The target was acyl carrier protein from Betaproteobacteria.

Target sequence: MDILTVIRDFLHDRLEIDPATIQPETTLAELQIDSLMLVELIFECEDKFHVTFERDTPAPKNIGELVVIVEEFIAESKKTEQT

Starting binder: NIKEKIKLIREQVKKEYKDLKERAKEMLKELKKEFDEEVKEIIKEGPGEGVESELEKAKKKYIRRSYLIPYFYELQVEKIKEEEEEEILLILLQ

Modelled complex:
């Protein structure tokens, strides 16, 4: 299961957004995702992928940028996996 | 008229602030509930190896998120304020 599919499922399940409208080029603004909804999505990604978004990363403009950010933190978590 | 249009915009913005504040409060409430449930699961088997480390991780996550939710709430407040100012300016330029 890829990260985009996970994001689509979350947005559909939690925010009732149609997964078909969610493509890498889709902007967060087009989905009417405000800052508070974004942090909710961030927390779900942290929990699902066992990562912590600890860096000051610019807010993603679209779903593709969010996927890249999640991929980067997953890779970092694998290197520093703790007990 | 211009005065009535501005009044309607300000009333809509007040409703947006109220909704946003209520959503932030609900998120903090759910965060606390999830934290309590996580702690309960960690200590369910009683004292053991790694329990203190898992409790510290859960506490750090809860504390971090309890600060992040108000922070992003304030970011959205600023966006709503900026949009209000722009909308009012456009009306005044008509």
């Amino acid at each position: 299961m890829d990260i985009l599919t996970v994001i689509r499922d979350f947005l559909h399940d939690r925010l009732e957004i149609d997964p078909a409208t969610i493509q890498p080029e889709t902007t967060l603004a087009e989905l009417q995702i405000d800052s508070l909804m974004l942090v909710e999505l961030i927390f779900e990604c942290e929990d699902k992928f066992h990562v912590t978004f600890e860096r000051d990363t610019p807010a993603p403009k679209n779903i593709g940028e969010l996927v890249v950010i999640v991929e980067e933190f997953i890779a970092e978590s694998k290197k520093t996996e703790q007990t | 008229n211009i005065k009535e249009k501005i009044k309607l915009i300000r009333e809509q913005v007040k409703k947006e602030y109220k909704d946003l504040k209520e959503r932030a409060k609900e998120m903090l409430k759910e965060l606390k509930k999830e934290f309590d449930e996580e702690v309960k699961e960690i200590i369910k088997e009683g004292p053991g190896e790694g329990v203190e480390s898992e409790l510290e991780k859960a506490k750090k996550k809860y504390i971090r998120r309890s600060y992040l939710i108000p922070y992003f709430y304030e970011l959205q407040v600023e966006k709503i304020k900026e949009e209000e100012e722009e909308e009012i300016l456009l009306i005044l330029l008509q």

All structures and binding effects described here were predicted by computation, not measured.

## Candidate 1

The starting binder, the first baseline, received Arg23→His in helix 1 and Leu68→Glu in helix 2. Arg23 had formed a salt bridge with target Asp34 and touched Leu36 and Met37, while Leu68 had rested against target Phe43. Predicted affinity turned out far lower. Neither new residue held a contact and the binder docked differently, probably because electrostatic and hydrophobic anchors were lost together.

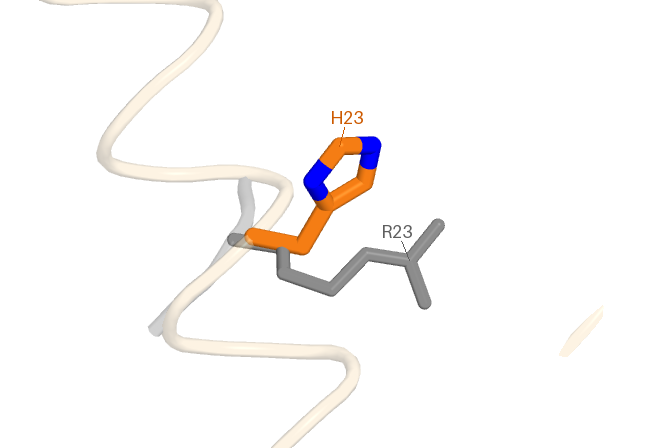
Arg23→His with the old binder overlaid on the new pose, old side chain gray and new orange; target residues, elsewhere blue, are too distant to appear. These views use one predicted model apiece and draw its polar contacts as dashes; the discussion ignores those that don't recur across predictions.

## Candidate 2

Arg64→Val and Lys79→Glu changed helix 2. Arg64 had paired with target Glu46, touched Thr52 and hydrogen-bonded to the Phe53 backbone; Lys79 had hydrogen-bonded to target Ser35. This binder was predicted to stick less well than the baseline. Neither replacement engaged the target, whose acidic surface plausibly disfavored the shift toward negative charge.

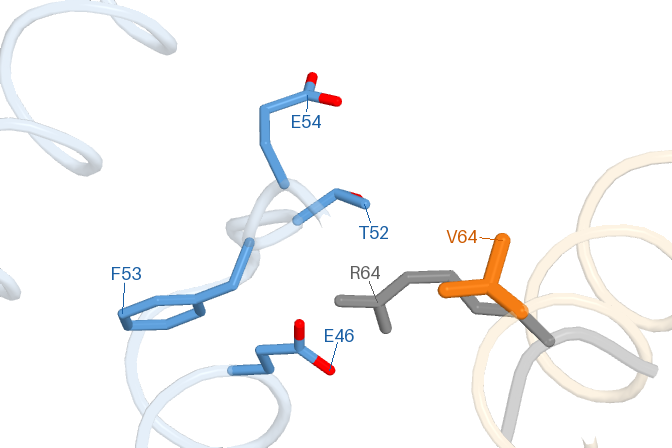
Arg64→Val beside target Glu46, Thr52, Phe53 and Glu54.

## Candidate 3

Ile69→Leu and Tyr73→Phe replaced helix 2 residues that had respectively pressed against target Phe43 and grazed Leu36. In the model, complex formation seemed unaffected. Leu69 only grazed target Leu36, but Phe73 settled against it, and binder Leu31 and Phe72 reached target Phe43 and Ile42, respectively. Hydrophobic gains and losses apparently balanced.

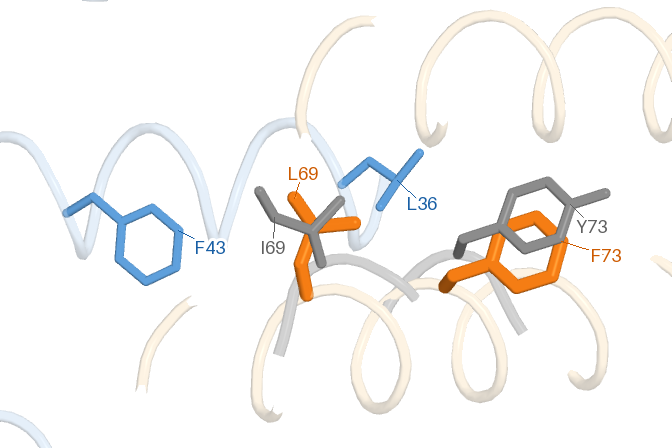
Ile69→Leu and Tyr73→Phe with target Leu36 and Phe43.

## Candidate 4

Leu68→Lys and Lys79→Ile altered the partners of target Phe43 and Ser35. Computed affinity was essentially unchanged. Lys68 still lay against Phe43, presumably through its hydrocarbon stem. Ile79 merely brushed Ser35, and binder Arg64 released the target Phe53 backbone, suggesting that these hydrogen bonds were dispensable.

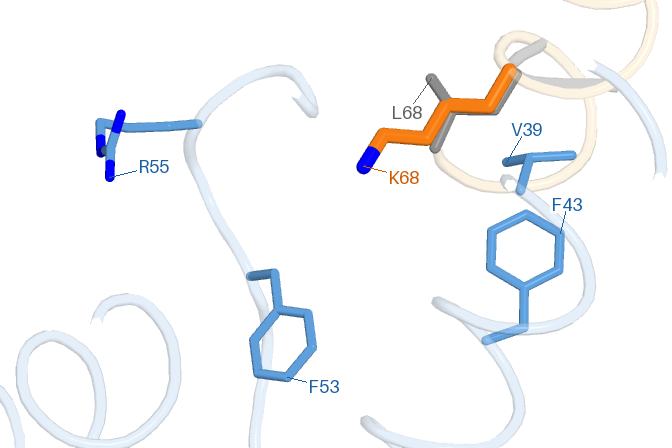
Leu68→Lys among target Val39, Phe43, Phe53 and Arg55.

## Candidate 5

Phe72→Ile and Gln76→Val were made in helix 2. Phe72 had covered target Ser35 and Val39; Gln76 had touched target Asp34 and hydrogen-bonded to the Ser35 backbone and side chain. The modelled binder held on far worse than the baseline. Ile72 kept the packing and added target Leu36, but Val76 scarcely reached Ser35, and binder Arg64 lost its bond to target Phe53. Valine's inability to replace glutamine's hydrogen bonds seemed the likeliest cause.

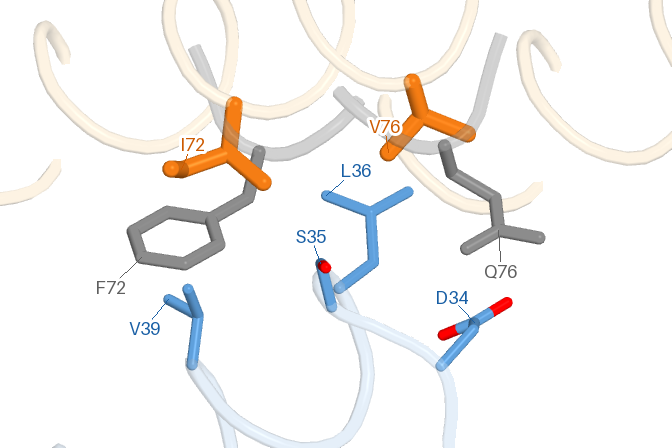
Phe72→Ile and Gln76→Val against target Asp34, Ser35, Leu36 and Val39.

## Candidate 6

Leu20→Met changed a helix 1 contact with target Leu36, and Lys57→Glu a helix 2 residue without a stable partner. The edits seemed neutral for predicted complex formation. Met20 preserved the contact, as a similarly hydrophobic residue might, and Glu57 remained unengaged.

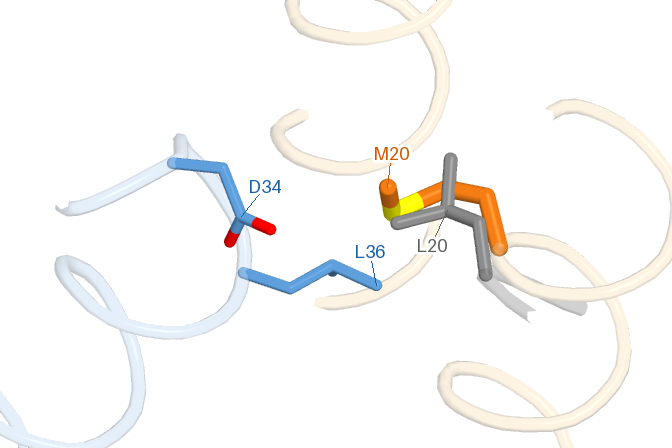
Leu20→Met near target Asp34 and Leu36.

## Candidate 7

Lys61→Glu reversed a helix 2 charge paired with target Asp47, while Phe72→Ala removed the ring over target Ser35 and Val39. Predicted affinity came out about the same. Glu61 sat near the like-charged target Glu46. Ala72 kept the ring's partners and, along with binder Ala24, reached target Leu36. Either the salt bridge mattered little or closer packing offset its loss.

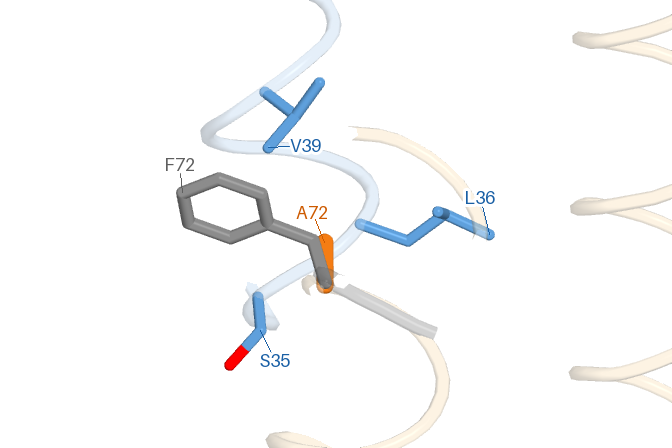
Phe72→Ala facing target Ser35, Leu36 and Val39.

## Candidate 8

Arg23→Lys and Gln76→Ala replaced the side chains bonded to target Asp34 and Ser35, respectively. The binder was expected to stick worse than the baseline. Lys23 still touched target Leu36 and Met37 but switched its salt bridge to Glu40. Binder Ala76 and Phe72 bonded to Ser35 through their backbones, apparently an inadequate substitute for the original polar network.

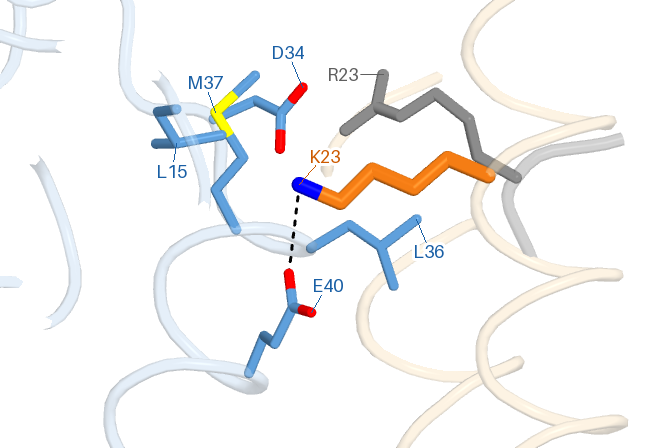
Arg23→Lys with target Leu15, Asp34, Leu36, Met37 and Glu40.

## Candidate 9

Met27→Ala and Glu30→Arg in helix 1 accompanied Phe72→Ala. Met27 had leaned on target Leu36 and Glu40, and Phe72 on Ser35 and Val39; Glu30 had lacked a lasting contact. The edits seemed to favor complex formation in the prediction, and this candidate replaced the starting binder as the baseline.

Arg30 formed a salt bridge with target Glu40, despite the nearby positive Arg14. Ala27 grazed Glu40, Ala72 touched target Leu36 and Val39, and binder Arg23 left Leu36. The new charge pair was a plausible source of the gain, although no edit was tested alone.

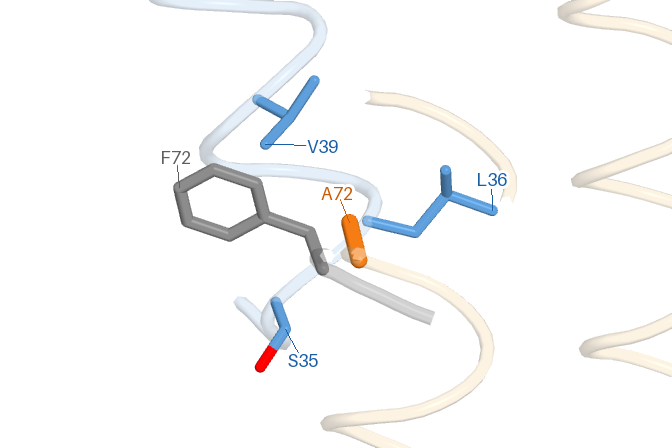
Phe72→Ala beside target Ser35, Leu36 and Val39.

## Candidate 10

Glu16→Tyr and Lys32→Leu changed helix 1 residues with no persistent target partners. Modelled affinity stayed near that of the new baseline. Leu32 remained free, while Tyr16 hydrogen-bonded to target Asp34, perhaps gaining little over the water it would displace.

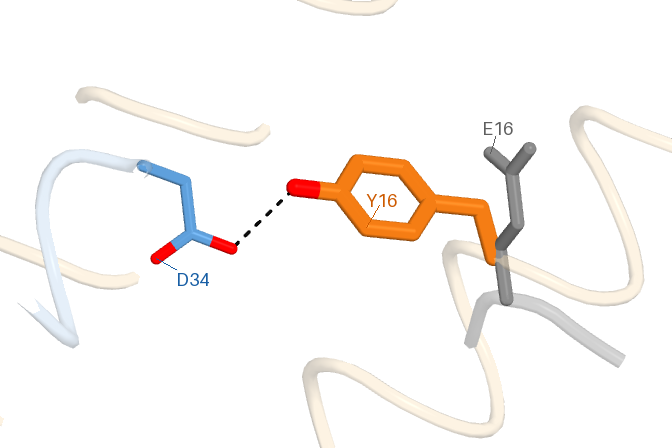
Glu16→Tyr near target Asp34.

## Candidate 11

Glu16→Tyr was next combined with Glu45→Asp in the loop and Leu89→Ala in helix 2, all at previously unengaged positions. The binder was predicted to stick about as well as the baseline. Of the new residues only Tyr16 made contact, again bonding to target Asp34, and binder Gln76 added packing against target Ser35. These additions appeared to contribute little.

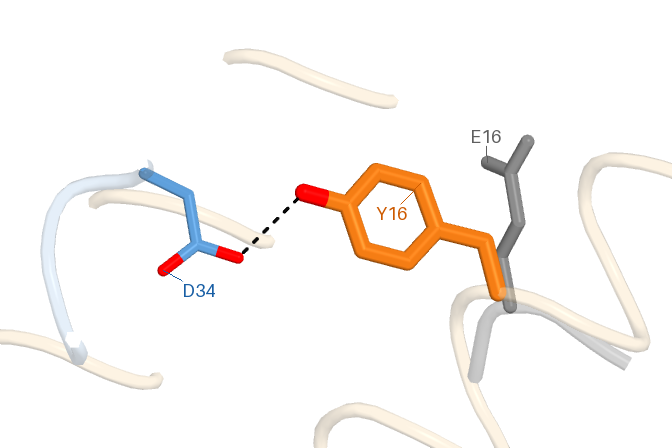
Glu16→Tyr alongside target Asp34.

## Candidate 12

Arg23→Glu, Ala27→Val and Arg65→Glu came together. Arg23 had paired with target Asp34, and Ala27 had grazed Glu40. Arg65, in helix 2, had bridged target Glu46 and Asp47, lain against Phe43 and bonded to its backbone. The edits seemed to strongly disfavor modelled complex formation. The binder shifted, and none of the replacements held a contact. Carboxylates facing acidic patches had probably turned attraction into repulsion.

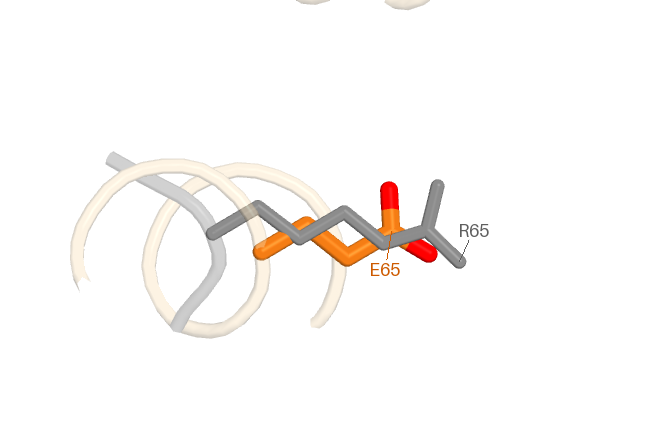
Arg65→Glu with the old binder overlaid on the new pose and no target residue within drawing range.

## Candidate 13

Ala24→Lys changed a helix 1 residue that had skimmed target Leu36, and Pro70→Gly a helix 2 residue without a target partner. Predicted affinity turned out higher, and both edits entered the baseline. Lys24 still only skimmed Leu36, Gly70 made no stable contact, and binder Lys61 lost its salt bridge to target Asp47. The contacts did not explain the gain, though removing proline may have relaxed the helix.

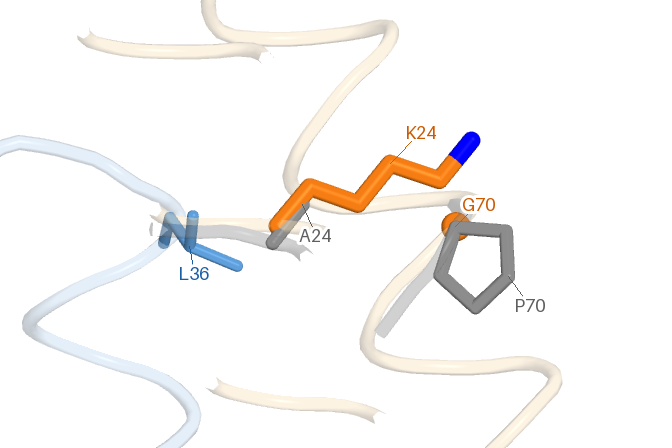
Ala24→Lys and Pro70→Gly with target Leu36.

## Candidate 14

Val39→Ala in the binder's helix 1 joined Ser66→Lys and Leu90→Ser in helix 2; none of the old residues had steadily touched the target. The computed binder held on about as well as the baseline. The replacements were equally detached, which likely explained the tolerance.

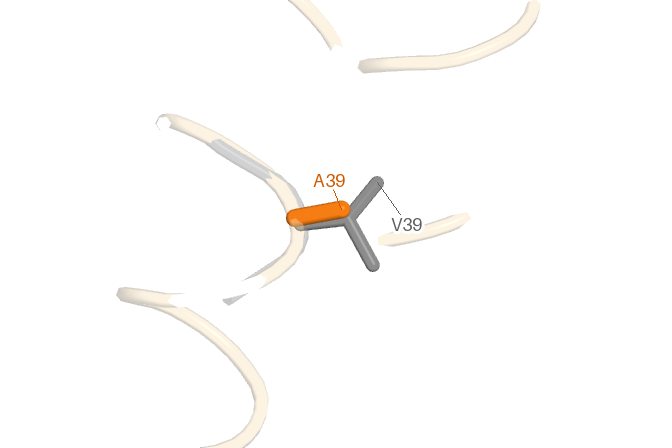
Binder Val39→Ala, with no target residue near enough to show.

## Candidate 15

Ile63→Leu and Leu92→Arg altered other helix 2 positions lacking target partners. Predicted complex formation seemed unaffected. Neither new side chain engaged the target, so the added positive charge was presumably too remote to help.

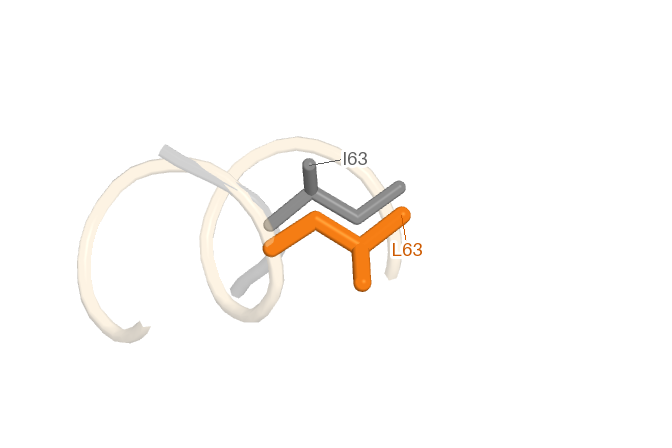
Ile63→Leu, with the target too distant to be drawn.

## Candidate 16

Leu20→Tyr, Ala27→Ser and Lys79→Glu replaced residues that had contacted target Leu36, Glu40 and Ser35, respectively. Computed affinity came out lower. Tyr20 left Leu36 to touch and hydrogen-bond to target Asp34, Ser27 bonded to Glu40, and Glu79 lost Ser35. Binder Leu68 also parted from target Arg55. The new polar contacts apparently could not repay the lost packing or the acidic residue at position 79.

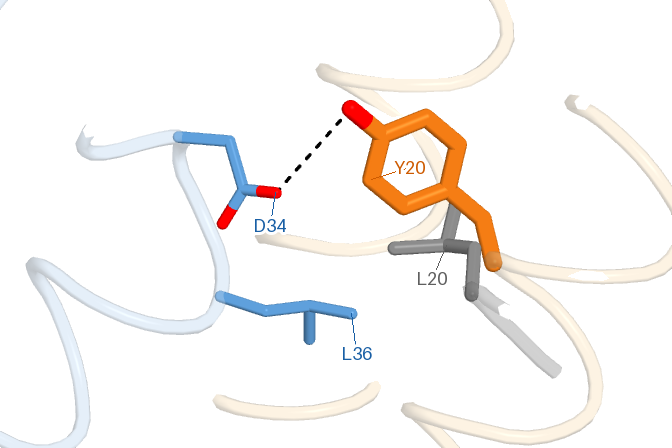
Leu20→Tyr beside target Asp34 and Leu36.

## Candidate 17

Glu16→Tyr and Tyr17→Leu in helix 1 accompanied Ser53→Arg in helix 2, all at binder positions without lasting contacts. The binder was expected to stick about as well as the baseline. Only Tyr16 found a partner, target Asp34. Binder Ala27, Leu68 and Ala72 lost packing against target Glu40, Arg55 and Leu36, respectively, suggesting that those contacts were secondary.

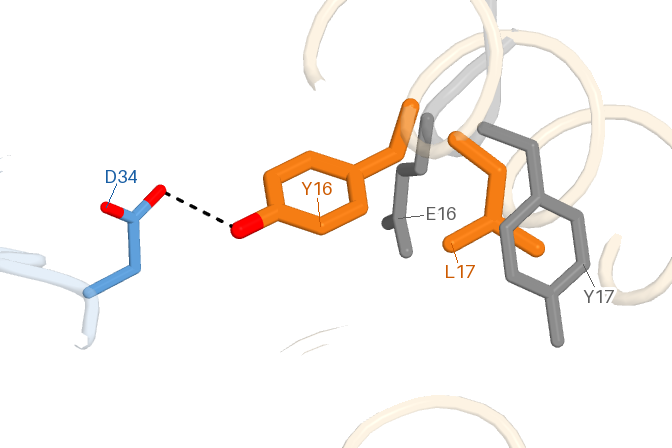
Glu16→Tyr and Tyr17→Leu with target Asp34.

## Candidate 18

Glu34→Asn in helix 1 joined Arg64→Tyr and Tyr67→Ser in helix 2. Glu34 had sat near the like-charged target Asp47, Arg64 had bonded to target Glu46 and Phe53, and Tyr67 had brushed target Arg55. Modelled complex formation seemed little changed. Asn34 and Ser67 had no partners, Tyr64 grazed Arg55, and binder Leu68 and Lys79 released target Arg55 and Ser35, respectively. Relief of repulsion may have offset these losses.

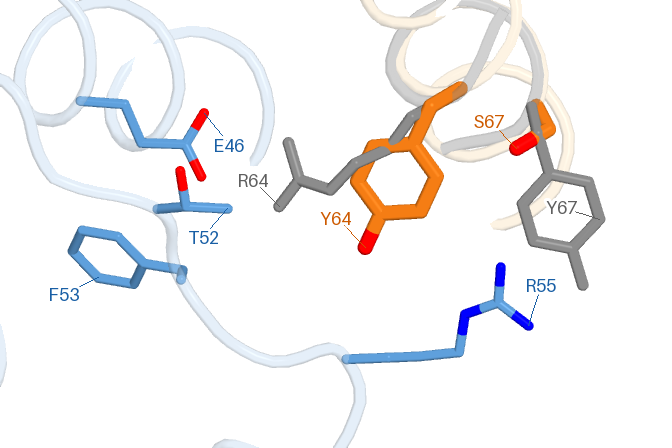
Arg64→Tyr and Tyr67→Ser with target Glu46, Thr52, Phe53 and Arg55.

## What the predictions favored

Candidate 13 was the best design overall, carrying Ala24→Lys, Met27→Ala, Glu30→Arg, Pro70→Gly and Phe72→Ala. It was predicted to bind better than the starting binder, through a confidently modelled interface.

Final binder: NIKEKIKLIREQVKKEYKDLKERKKEALKRLKKEFDEEVKEIIKEGPGEGVESELEKAKKKYIRRSYLIGYAYELQVEKIKEEEEEEILLILLQ

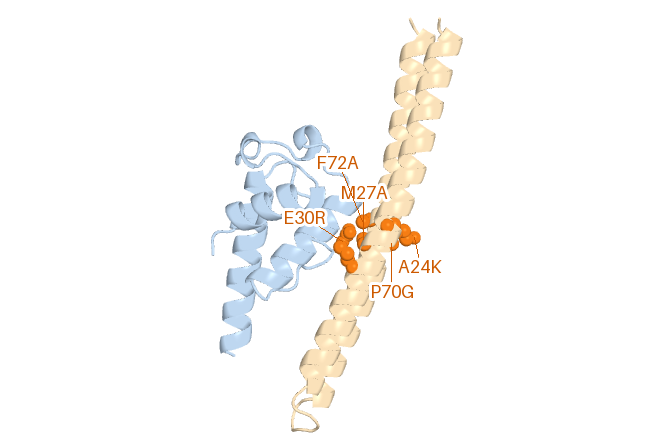
The final complex, with the target pale blue, the binder pale orange and side chains that differ from the start as orange spheres.

The predictions favored positive side chains facing the target's acids: binder Arg23 at Asp34, Arg30 at Glu40, and Arg65 at Glu46 and Asp47. They also favored Gln76 as a hydrogen-bonding partner for target Ser35. Nonpolar contact came from binder Leu20 on target Leu36, Leu68 and Ile69 on Phe43, and Ala72 on Leu36 and Val39. Alanine sufficed at binder positions 27 and 72, and Lys24 with Gly70 helped as a pair.

Because edits always came in groups, individual roles remained inferences. On that evidence, the predictions favored keeping Arg23 and Gln76, retaining a leucine-like side chain at position 20, and avoiding glutamate at binder positions 23, 65, 68 and 79.